# Side chain by side chain: a minibinder for a YCII-related protein

The target is a YCII-related domain-containing protein from Bacillales.

Target sequence: MRFMMIVRATEDSEAGVLPSAEQLDAMMRYNMELARAGVLLAADGLHPSSGAIRISYPEPGGKPKITDGPFTEAKELIAGYTLIEVKTREEAIEWAKRMPDPHGFGAGQIELRQVFEPTDLTQDPEAQAKQYEMREHIQRQNP

Starting binder: GRELLREIRAMGRKAMREGTPMMQAFMLVLMKLRRAVKDGRITPDQWQRLVDKIFELYAKYGEDYRPFMRDLEKAIREVLR

In silico complex, binder last:
């Protein structure tokens, strides 16, 4: 089972306030614990929404619409993500509870979301196998 | 075996060339080794022995990249022999 721990943005992170050296170290040590347990697949921070775009599709089959950031409602924005693979949902919850405050301001929020697997998206075994094969092929190309 | 050592050595050379922080390079190596277990290229026991060695070497050398990589390559050869 794969889960994404989503770090929500804050007003401070959207304004470009960086975590302290101590908070960055705490997050790196946590990520090393995930890696030591063999559950870490990916982890990164994201730039503030001031450099972002949104692409929307207001009409079916029509032209996409582009909107430049910054965006409002910082707590609804994403500041980072951590992707893990675990045996159970309970394991994912325990890992999420152990994450230090990712911003270090006491206003941080983490959202835990389960990631789709090919078996969740289709009942066709051939389509499932092809999606797994494509995922493995892409991963082998990325050193 | 020997192909995995080449891949990890290449990762180490790239990290040194690009100035990658040691802890970040360690994470990438650990993730590579975990992938090798899932692909059946190494056993879970070989993986555990290498993980334990990586943490031992980090405790010993800290941010000193050269002796860490030297001893890691040696350990990989011994574990995957």
């Amino acid at each position: 089972m794969r889960f994404m721990m989503i770090v929500r943005a804050t007003e401070d992170s959207e304004a470009g306030v960086l975590p302290s050296a101590e908070q960055l170290d705490a997050m790196m040590r946590y990520n090393m614990e995930l890696a030591r347990a063999g559950v870490l697949l990916a982890a990164d921070g994201l730039h503030p929404s001031s450099g972002a775009i949104r692409i929307s599709y207001p009409e079916p089959g029509g032209k996409p619409k582009i909107t430049d950031g910054p965006f409002t409602e910082a707590k609804e924005l994403i500041a980072g993500y951590t992707l893990i693979e675990v045996k159970t949902r309970e394991e994912a919850i325990e890992w999420a509870k152990r994450m230090p405050d990712p911003h270090g301001f006491g206003a941080g929020q983490i959202e835990l979301r389960q990631v789709f697997e090919p078996t969740d998206l289709t009942q066709d075994p051939e389509a499932q196998a092809k999606q797994y094969e494509m995922r493995e092929h892409i991963q082998r190309q990325n050193p | 075996g020997r192909e995995l050592l080449r891949e990890i050595r290449a990762m180490g050379r790239k990290a040194m060339r690009e100035g990658t922080p040691m802890m970040q390079a360690f994470m990438l190596v650990l993730m590579k080794l975990r992938r090798a277990v899932k692909d059946g290229r190494i056993t879970p026991d070989q993986w555990q022995r290498l993980v334990d060695k990586i943490f031992e070497l980090y405790a010993k050398y800290g941010e000193d990249y050269r002796p860490f990589m030297r001893d890691l390559e040696k350990a990989i050869r011994e574990v995957l022999r």

All structures and binding effects here are computed, and confirming them would take experiments.

## Helices 2 and 3 along the target's Met32 helix

Q: Is the effect of changing binder Trp47 to Arg on affinity positive, negative, or null?

A: Positive, by prediction. On binder helix 3, tryptophan rests against target Gly38, whereas arginine hydrogen-bonds to the backbone of target Ala35 and Arg36. Carbonyls exposed at a helix end probably suit its donor groups. This variant becomes the baseline.

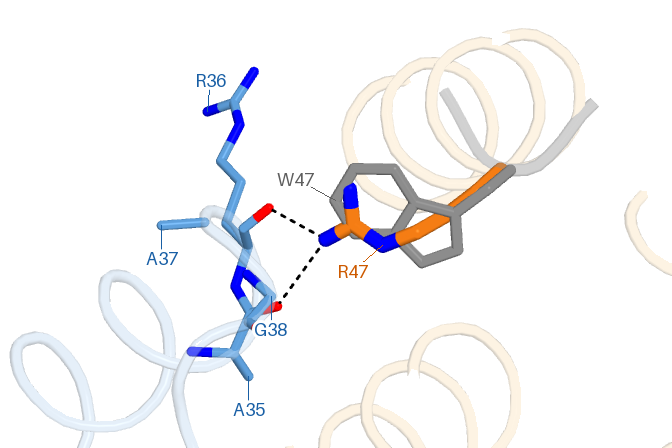
Trp47 to Arg near target Ala35 through Gly38, with the old side chain gray, the new orange and target residues blue. These views use one predicted model apiece and draw its polar contacts as dashes; a bond that most other predictions lack is treated as absent in the text.

Q: How is the favourability of binding affected by Met27 to Trp with Lys32 to Met, on binder helix 2?

A: It is predicted to drop sharply. Met27 lies against target Asn31, Met32 and Leu40, while binder Lys32 only grazes target Pro143. The variant cannot be placed reliably, so its contacts offer no explanation.

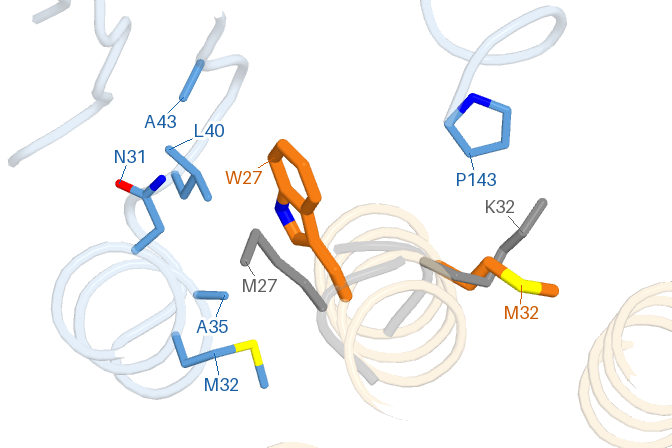
Met27 to Trp and Lys32 to Met, with target Asn31, Met32, Leu40 and Pro143.

Q: Does Arg47 to Ile with Asp52 to Trp, on binder helix 3, reduce binding?

A: Yes, predicted binding falls greatly, and no dependable bound arrangement emerges. Isoleucine's side chain cannot make arginine's hydrogen bonds, and tryptophan adds bulk where Asp52 brushes target Arg36. Either could be responsible.

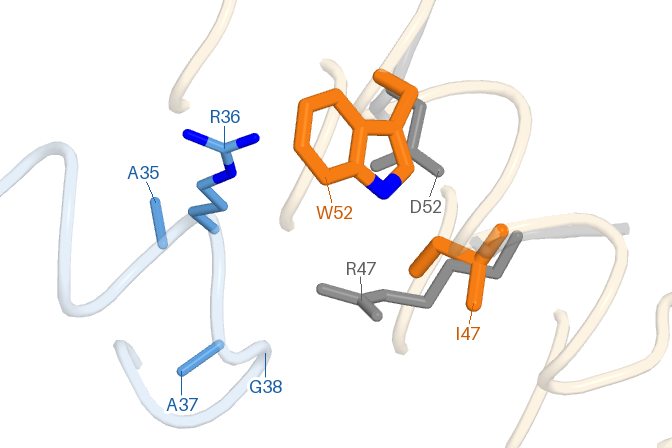
Arg47 to Ile and Asp52 to Trp, overlaid on the earlier pose near target Ala35 through Gly38.

Q: Is binding lower or higher after binder Phe55 to His?

A: Lower, as modelled. From helix 3, phenylalanine touches target Met32 and Arg36; histidine keeps only Arg36. A smaller, more polar ring is probably a poorer partner for methionine.

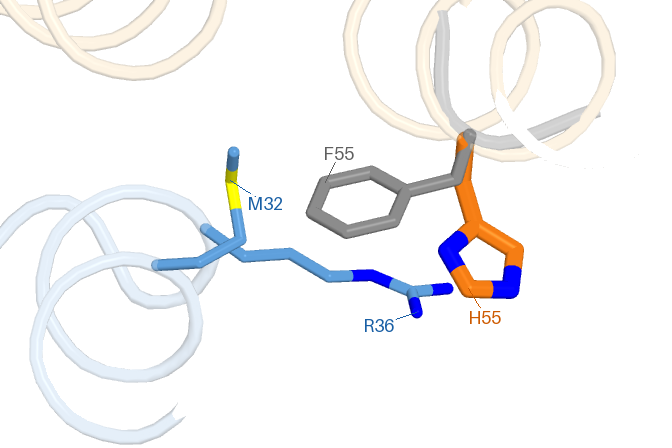
Phe55 to His beside target Met32 and Arg36.

Q: Binder Arg35 to Lys with Arg47 to Phe would impair recognition of the target. True?

A: True, the prediction is poorer. On helix 2, Arg35 forms a salt bridge with target Glu136 and a hydrogen bond to Gln139, though it sits near the like-charged Arg140. Lysine merely leans on Gln139. Phe47 trades backbone hydrogen bonds for contact with target Gly38, so either change could contribute.

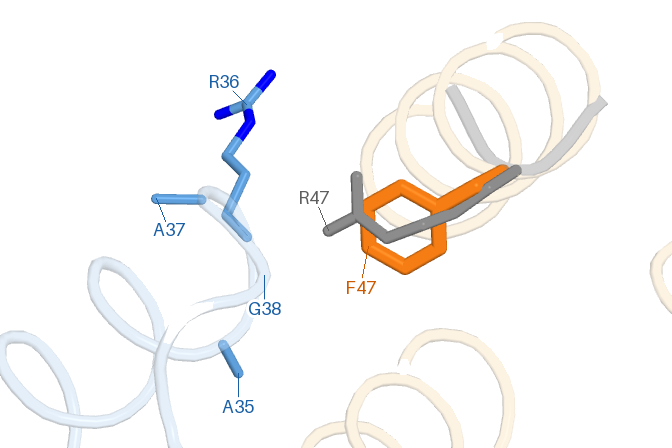
Arg47 to Phe beside target Ala35 through Gly38.

## The contact face of helix 2

Q: Does binder Met27 to Ile weaken or strengthen the grip on the target?

A: It strengthens the predicted grip. Isoleucine keeps target Asn31 and Met32 and exchanges Leu40 for Met28, while binder Met23 gains target Arg29. A compact, less flexible hydrophobic side chain may seat better against this helix. Ile27 joins the baseline.

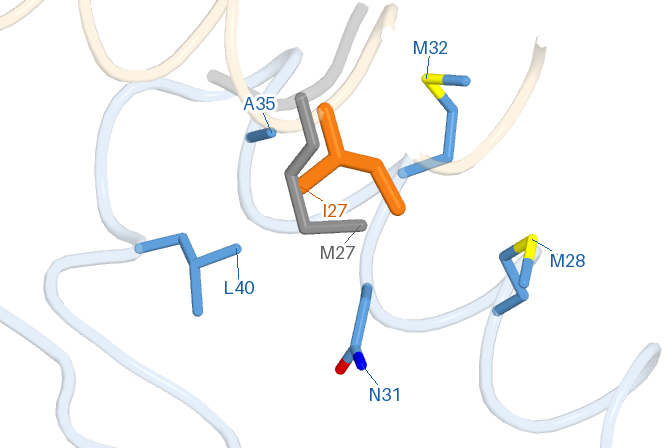
Met27 to Ile among target Met28, Asn31, Met32 and Leu40.

Q: Is the effect of binder Leu30 to Ile positive, negative, or null?

A: Strongly negative for computed affinity. Both residues touch target Ala35, so that contact does not explain it. Binder Arg47 loses its hydrogen bond to target Arg36, which gains a salt bridge with binder Asp52. Branching nearer the backbone may shift the fit.

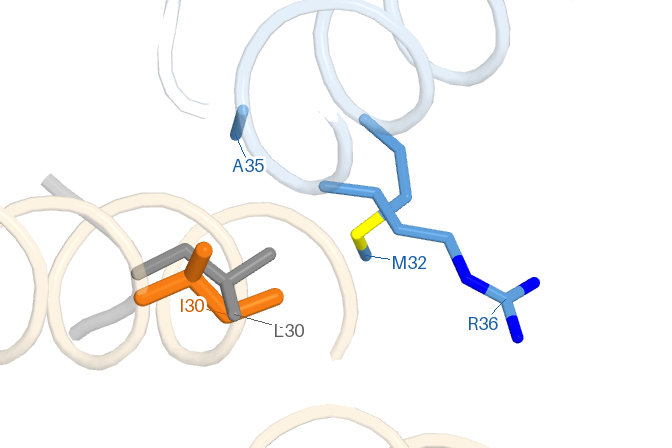
Leu30 to Ile near target Met32, Ala35 and Arg36.

Q: How does binder Arg35 to Asn affect the favourability of binding?

A: It is essentially unaffected in the model. In this baseline Arg35 only skims target Gln139, as does asparagine, so there seems little to lose. Arg35 stays.

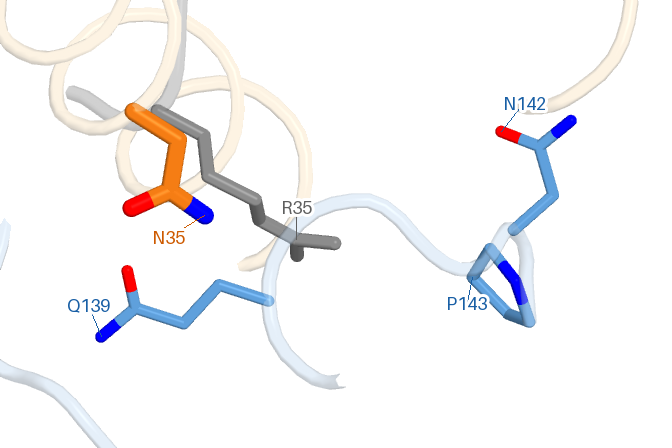
Arg35 to Asn near target Gln139, Asn142 and Pro143.

Q: Does binder Ile27 to Ala reduce binding?

A: Yes, by a large predicted margin. Isoleucine nestles against target Met28, Asn31 and Met32, while alanine scarcely reaches Met32 and Ala35. A lone methyl group probably leaves the space underfilled.

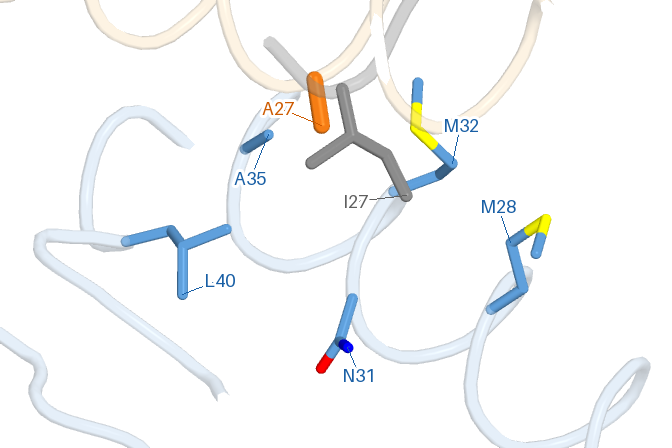
Ile27 to Ala among target Met28, Asn31, Met32 and Ala35.

## The binder's tail

Q: Is binding lower or higher after binder Arg81 to Gln?

A: Neither; it is computed to be about the same. This terminal loop position makes no lasting target contact with either side chain, and the baseline keeps arginine.

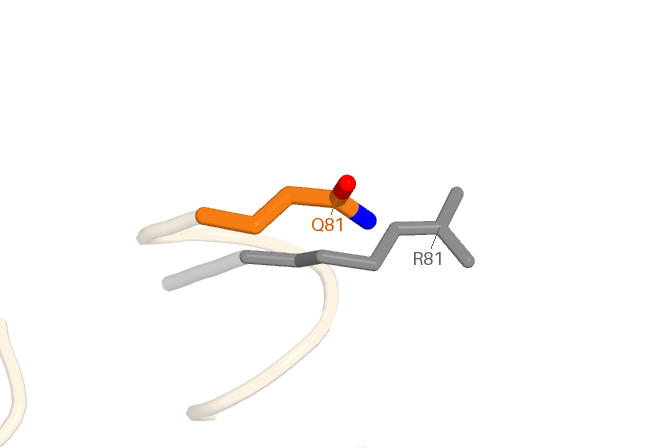
Arg81 to Gln, with no target residue close enough to draw.

## Around target Met32 and Gly38

Q: Binder Phe55 to Tyr would impair recognition. True?

A: True, modelled recognition suffers. Tyrosine retains target Met32 and Arg36 and adds a hydrogen bond to the Met32 backbone, but binder Val51 loses touch with Arg36. Accommodating the hydroxyl may cost more than its bond returns.

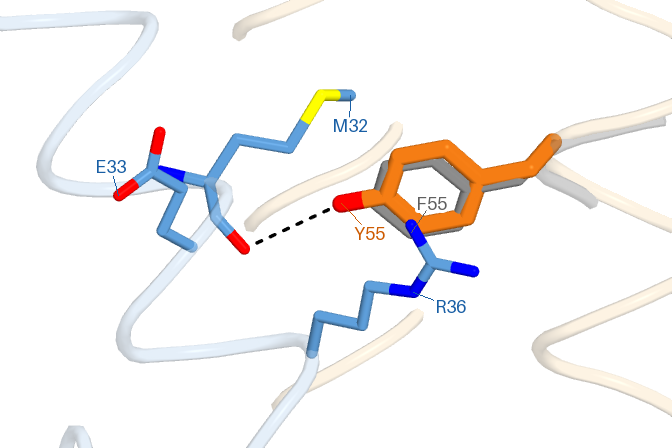
Phe55 to Tyr near target Met32, Glu33 and Arg36.

Q: Do binder Phe26 to Ile and Tyr58 to Phe together weaken or strengthen the grip?

A: They greatly strengthen it, by prediction. Position 26 on helix 2 touches target Met32 before and after. On helix 3, Tyr58 has no stable target contact, but Phe58 reaches Met32 too. The pair may form a snugger nonpolar cradle, though neither change is tested alone. Both enter the baseline.

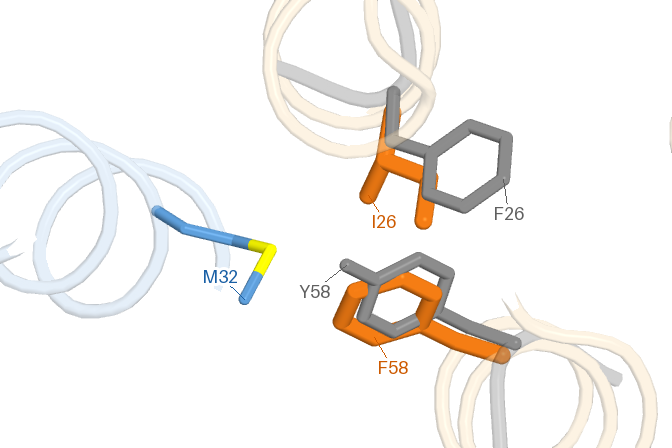
Phe26 to Ile and Tyr58 to Phe around target Met32.

Q: Is the effect of binder Arg34 to Met with Arg47 to Ala positive, negative, or null?

A: Strongly negative for predicted affinity. From helix 2, Arg34 hydrogen-bonds to the target's Gly38 backbone and pairs with Glu85; methionine simply rests against Arg36 and Gly38. Ala47 loses hold of the target altogether. Losing these polar anchors probably matters, but their shares cannot be separated.

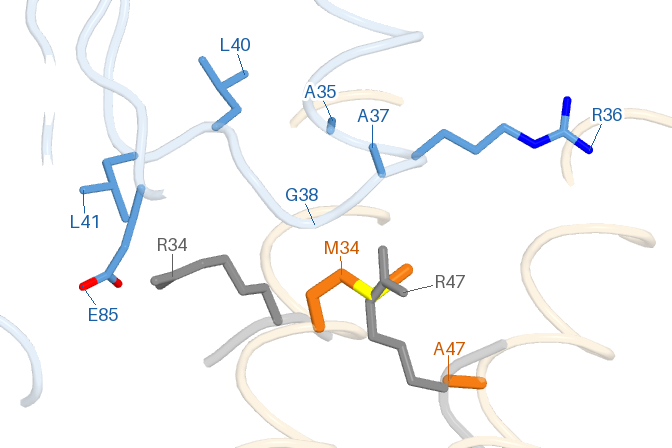
Arg34 to Met and Arg47 to Ala near target Ala35, Arg36, Gly38 and Glu85.

Q: How is the favourability of binding affected by binder Ile27 to Leu?

A: It goes down in the model. Isoleucine now contacts target Asn31 and Met32, whereas leucine contacts Met28 and Met32. Binder Phe58 loses Met32, and binder Lys38 loses its salt bridge to target Glu136. With size unchanged, shape is the likely cause.

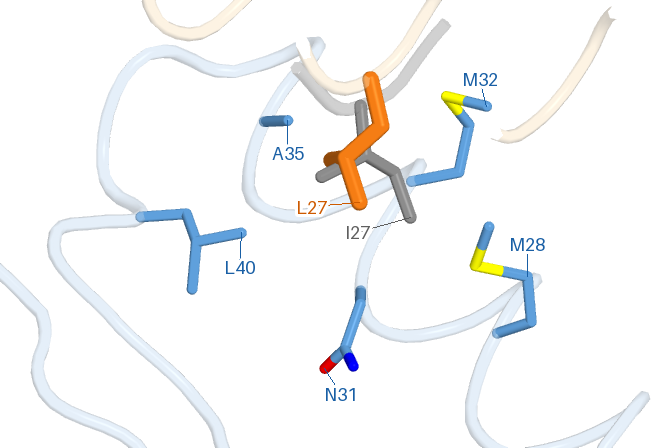
Ile27 to Leu beside target Met28, Asn31 and Met32.

Q: Does binder Ile27 to His reduce binding?

A: Yes, a steep fall is expected. Histidine only brushes target Asn31, Met32, Ala35 and Leu40, and binder Met23 and Phe58 let go of target Arg29 and Met32 respectively. A flat, polar ring seems unable to reproduce isoleucine's close fit.

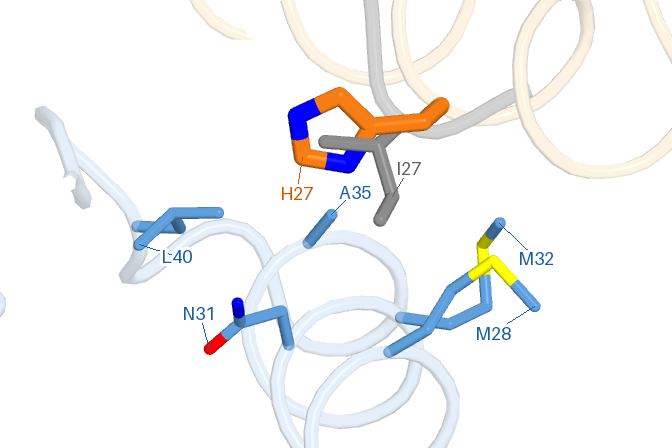
Ile27 to His among target Asn31, Met32, Ala35 and Leu40.

Q: Is binding lower or higher after binder Ile27 to Trp?

A: Much lower, as computed. Tryptophan keeps target Asn31 and Met32 and adds Leu40, yet binder Met23 and Phe58 suffer the same losses as with histidine. Its bulk may hold these neighbours away from the target.

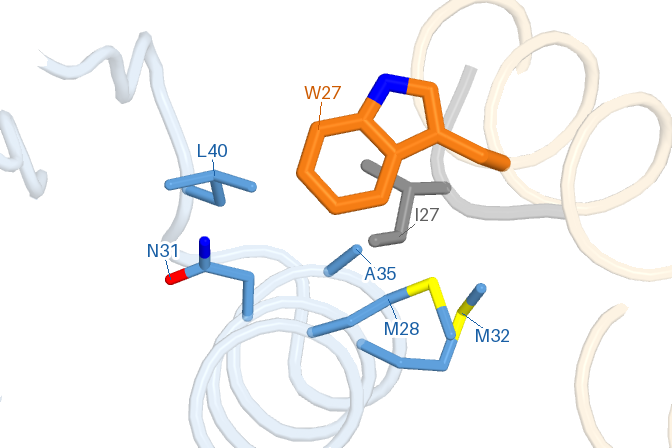
Ile27 to Trp beside target Asn31, Met32 and Leu40.

Q: Binder Phe55 to Ile would impair recognition. True?

A: True, and the predicted loss is large. Isoleucine keeps target Arg36, but both it and binder Phe58 are out of contact with target Met32. The phenyl ring's reach appears to support the whole cluster.

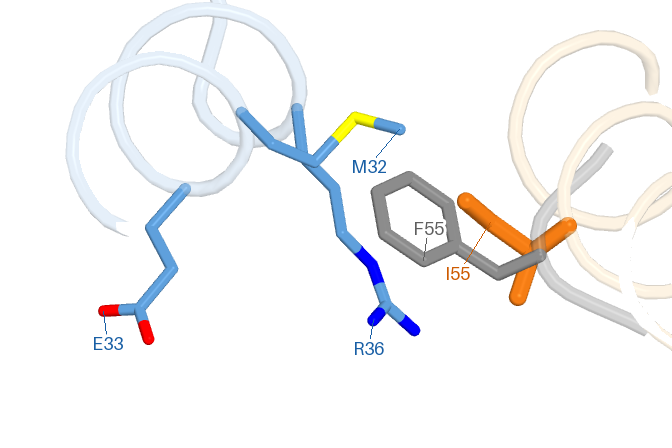
Phe55 to Ile near target Met32, Glu33 and Arg36.

## Helix 2 and the charged edge

Q: Does binder Asp39 to Gln weaken or strengthen the grip?

A: Neither; the modelled grip is essentially unchanged. Glutamine removes a negative charge near target Glu136, hydrogen-bonds to the Gln139 backbone and touches Arg140. However, binder Met31 loses target Leu41, and binder Lys38 loses its Glu136 salt bridge. Gains and losses may cancel, and Asp39 stays.

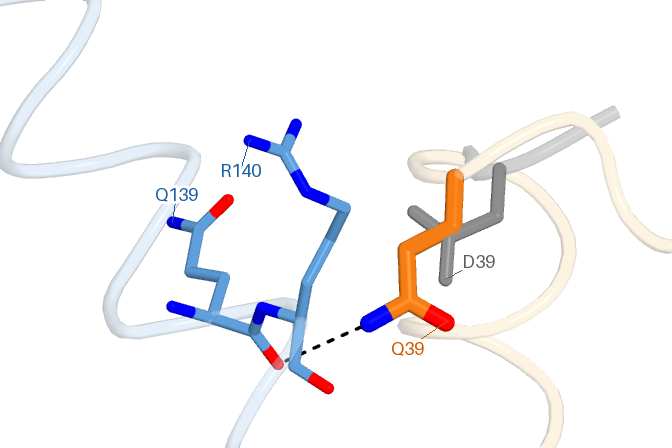
Asp39 to Gln beside target Gln139 and Arg140.

Q: Is the effect of binder Ile26 to Leu with Arg34 to His positive, negative, or null?

A: Negative, by prediction. Leu26 still touches target Met32, and His34 preserves the hydrogen bond to target Gly38. But position 34's salt bridge to target Glu85 disappears, as does binder Lys38's to Glu136. Lost charge pairing is a plausible cause, though leucine may contribute.

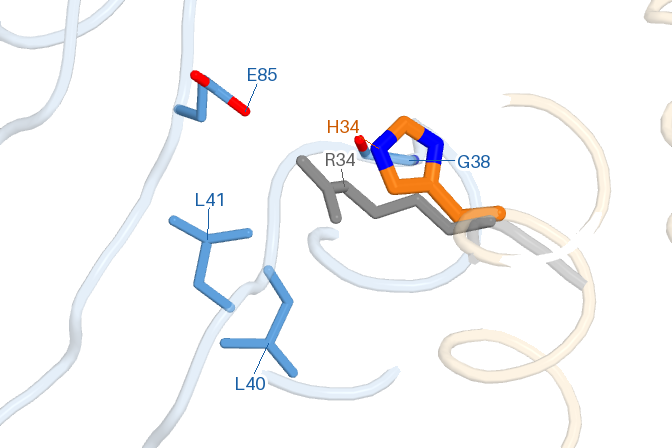
Arg34 to His near target Gly38, Leu40, Leu41 and Glu85.

## The whole interface

The best design carries Phe26 to Ile, Met27 to Ile, Trp47 to Arg and Tyr58 to Phe. It is predicted to bind far better than the start, with a confidently modelled interface.

Final binder: GRELLREIRAMGRKAMREGTPMMQAIILVLMKLRRAVKDGRITPDQRQRLVDKIFELFAKYGEDYRPFMRDLEKAIREVLR

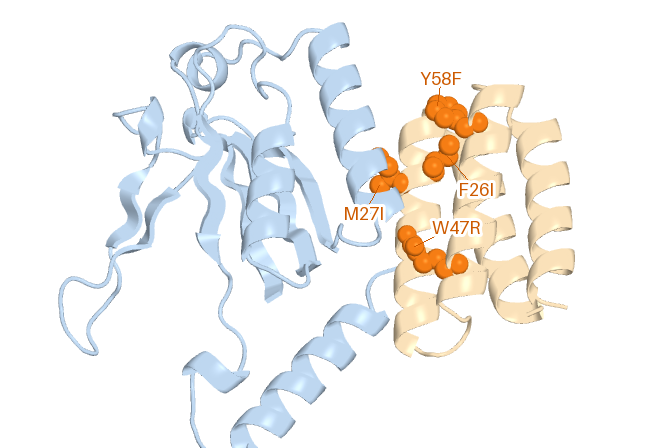
The final complex, with the target pale blue, the binder pale orange and changed side chains as orange spheres.

The predictions favour a close nonpolar fit around target Met32, supplied by binder Met23, Ile26, Ile27, Phe55 and Phe58, with Leu30 against target Ala35. Shape matters: isoleucine does best of the residues tried at 27, leucine far outperforms isoleucine at 30, and 55 prefers a plain phenyl ring. Ile26 and Phe58 are supported only as a pair.

Beside that patch, they favour long, positively charged hydrogen-bond donors: binder Arg47 for the backbone of target Ala35 and Arg36, and probably binder Arg34 for target Gly38 and Glu85. The single changes at binder positions 35, 39 and 81 make little difference.

The computed results argue against tiny or aromatic side chains at binder position 27, polar rings or isoleucine at 55, and giving up the arginine anchors. They also discourage adding a contact at the expense of the packing around target Met32.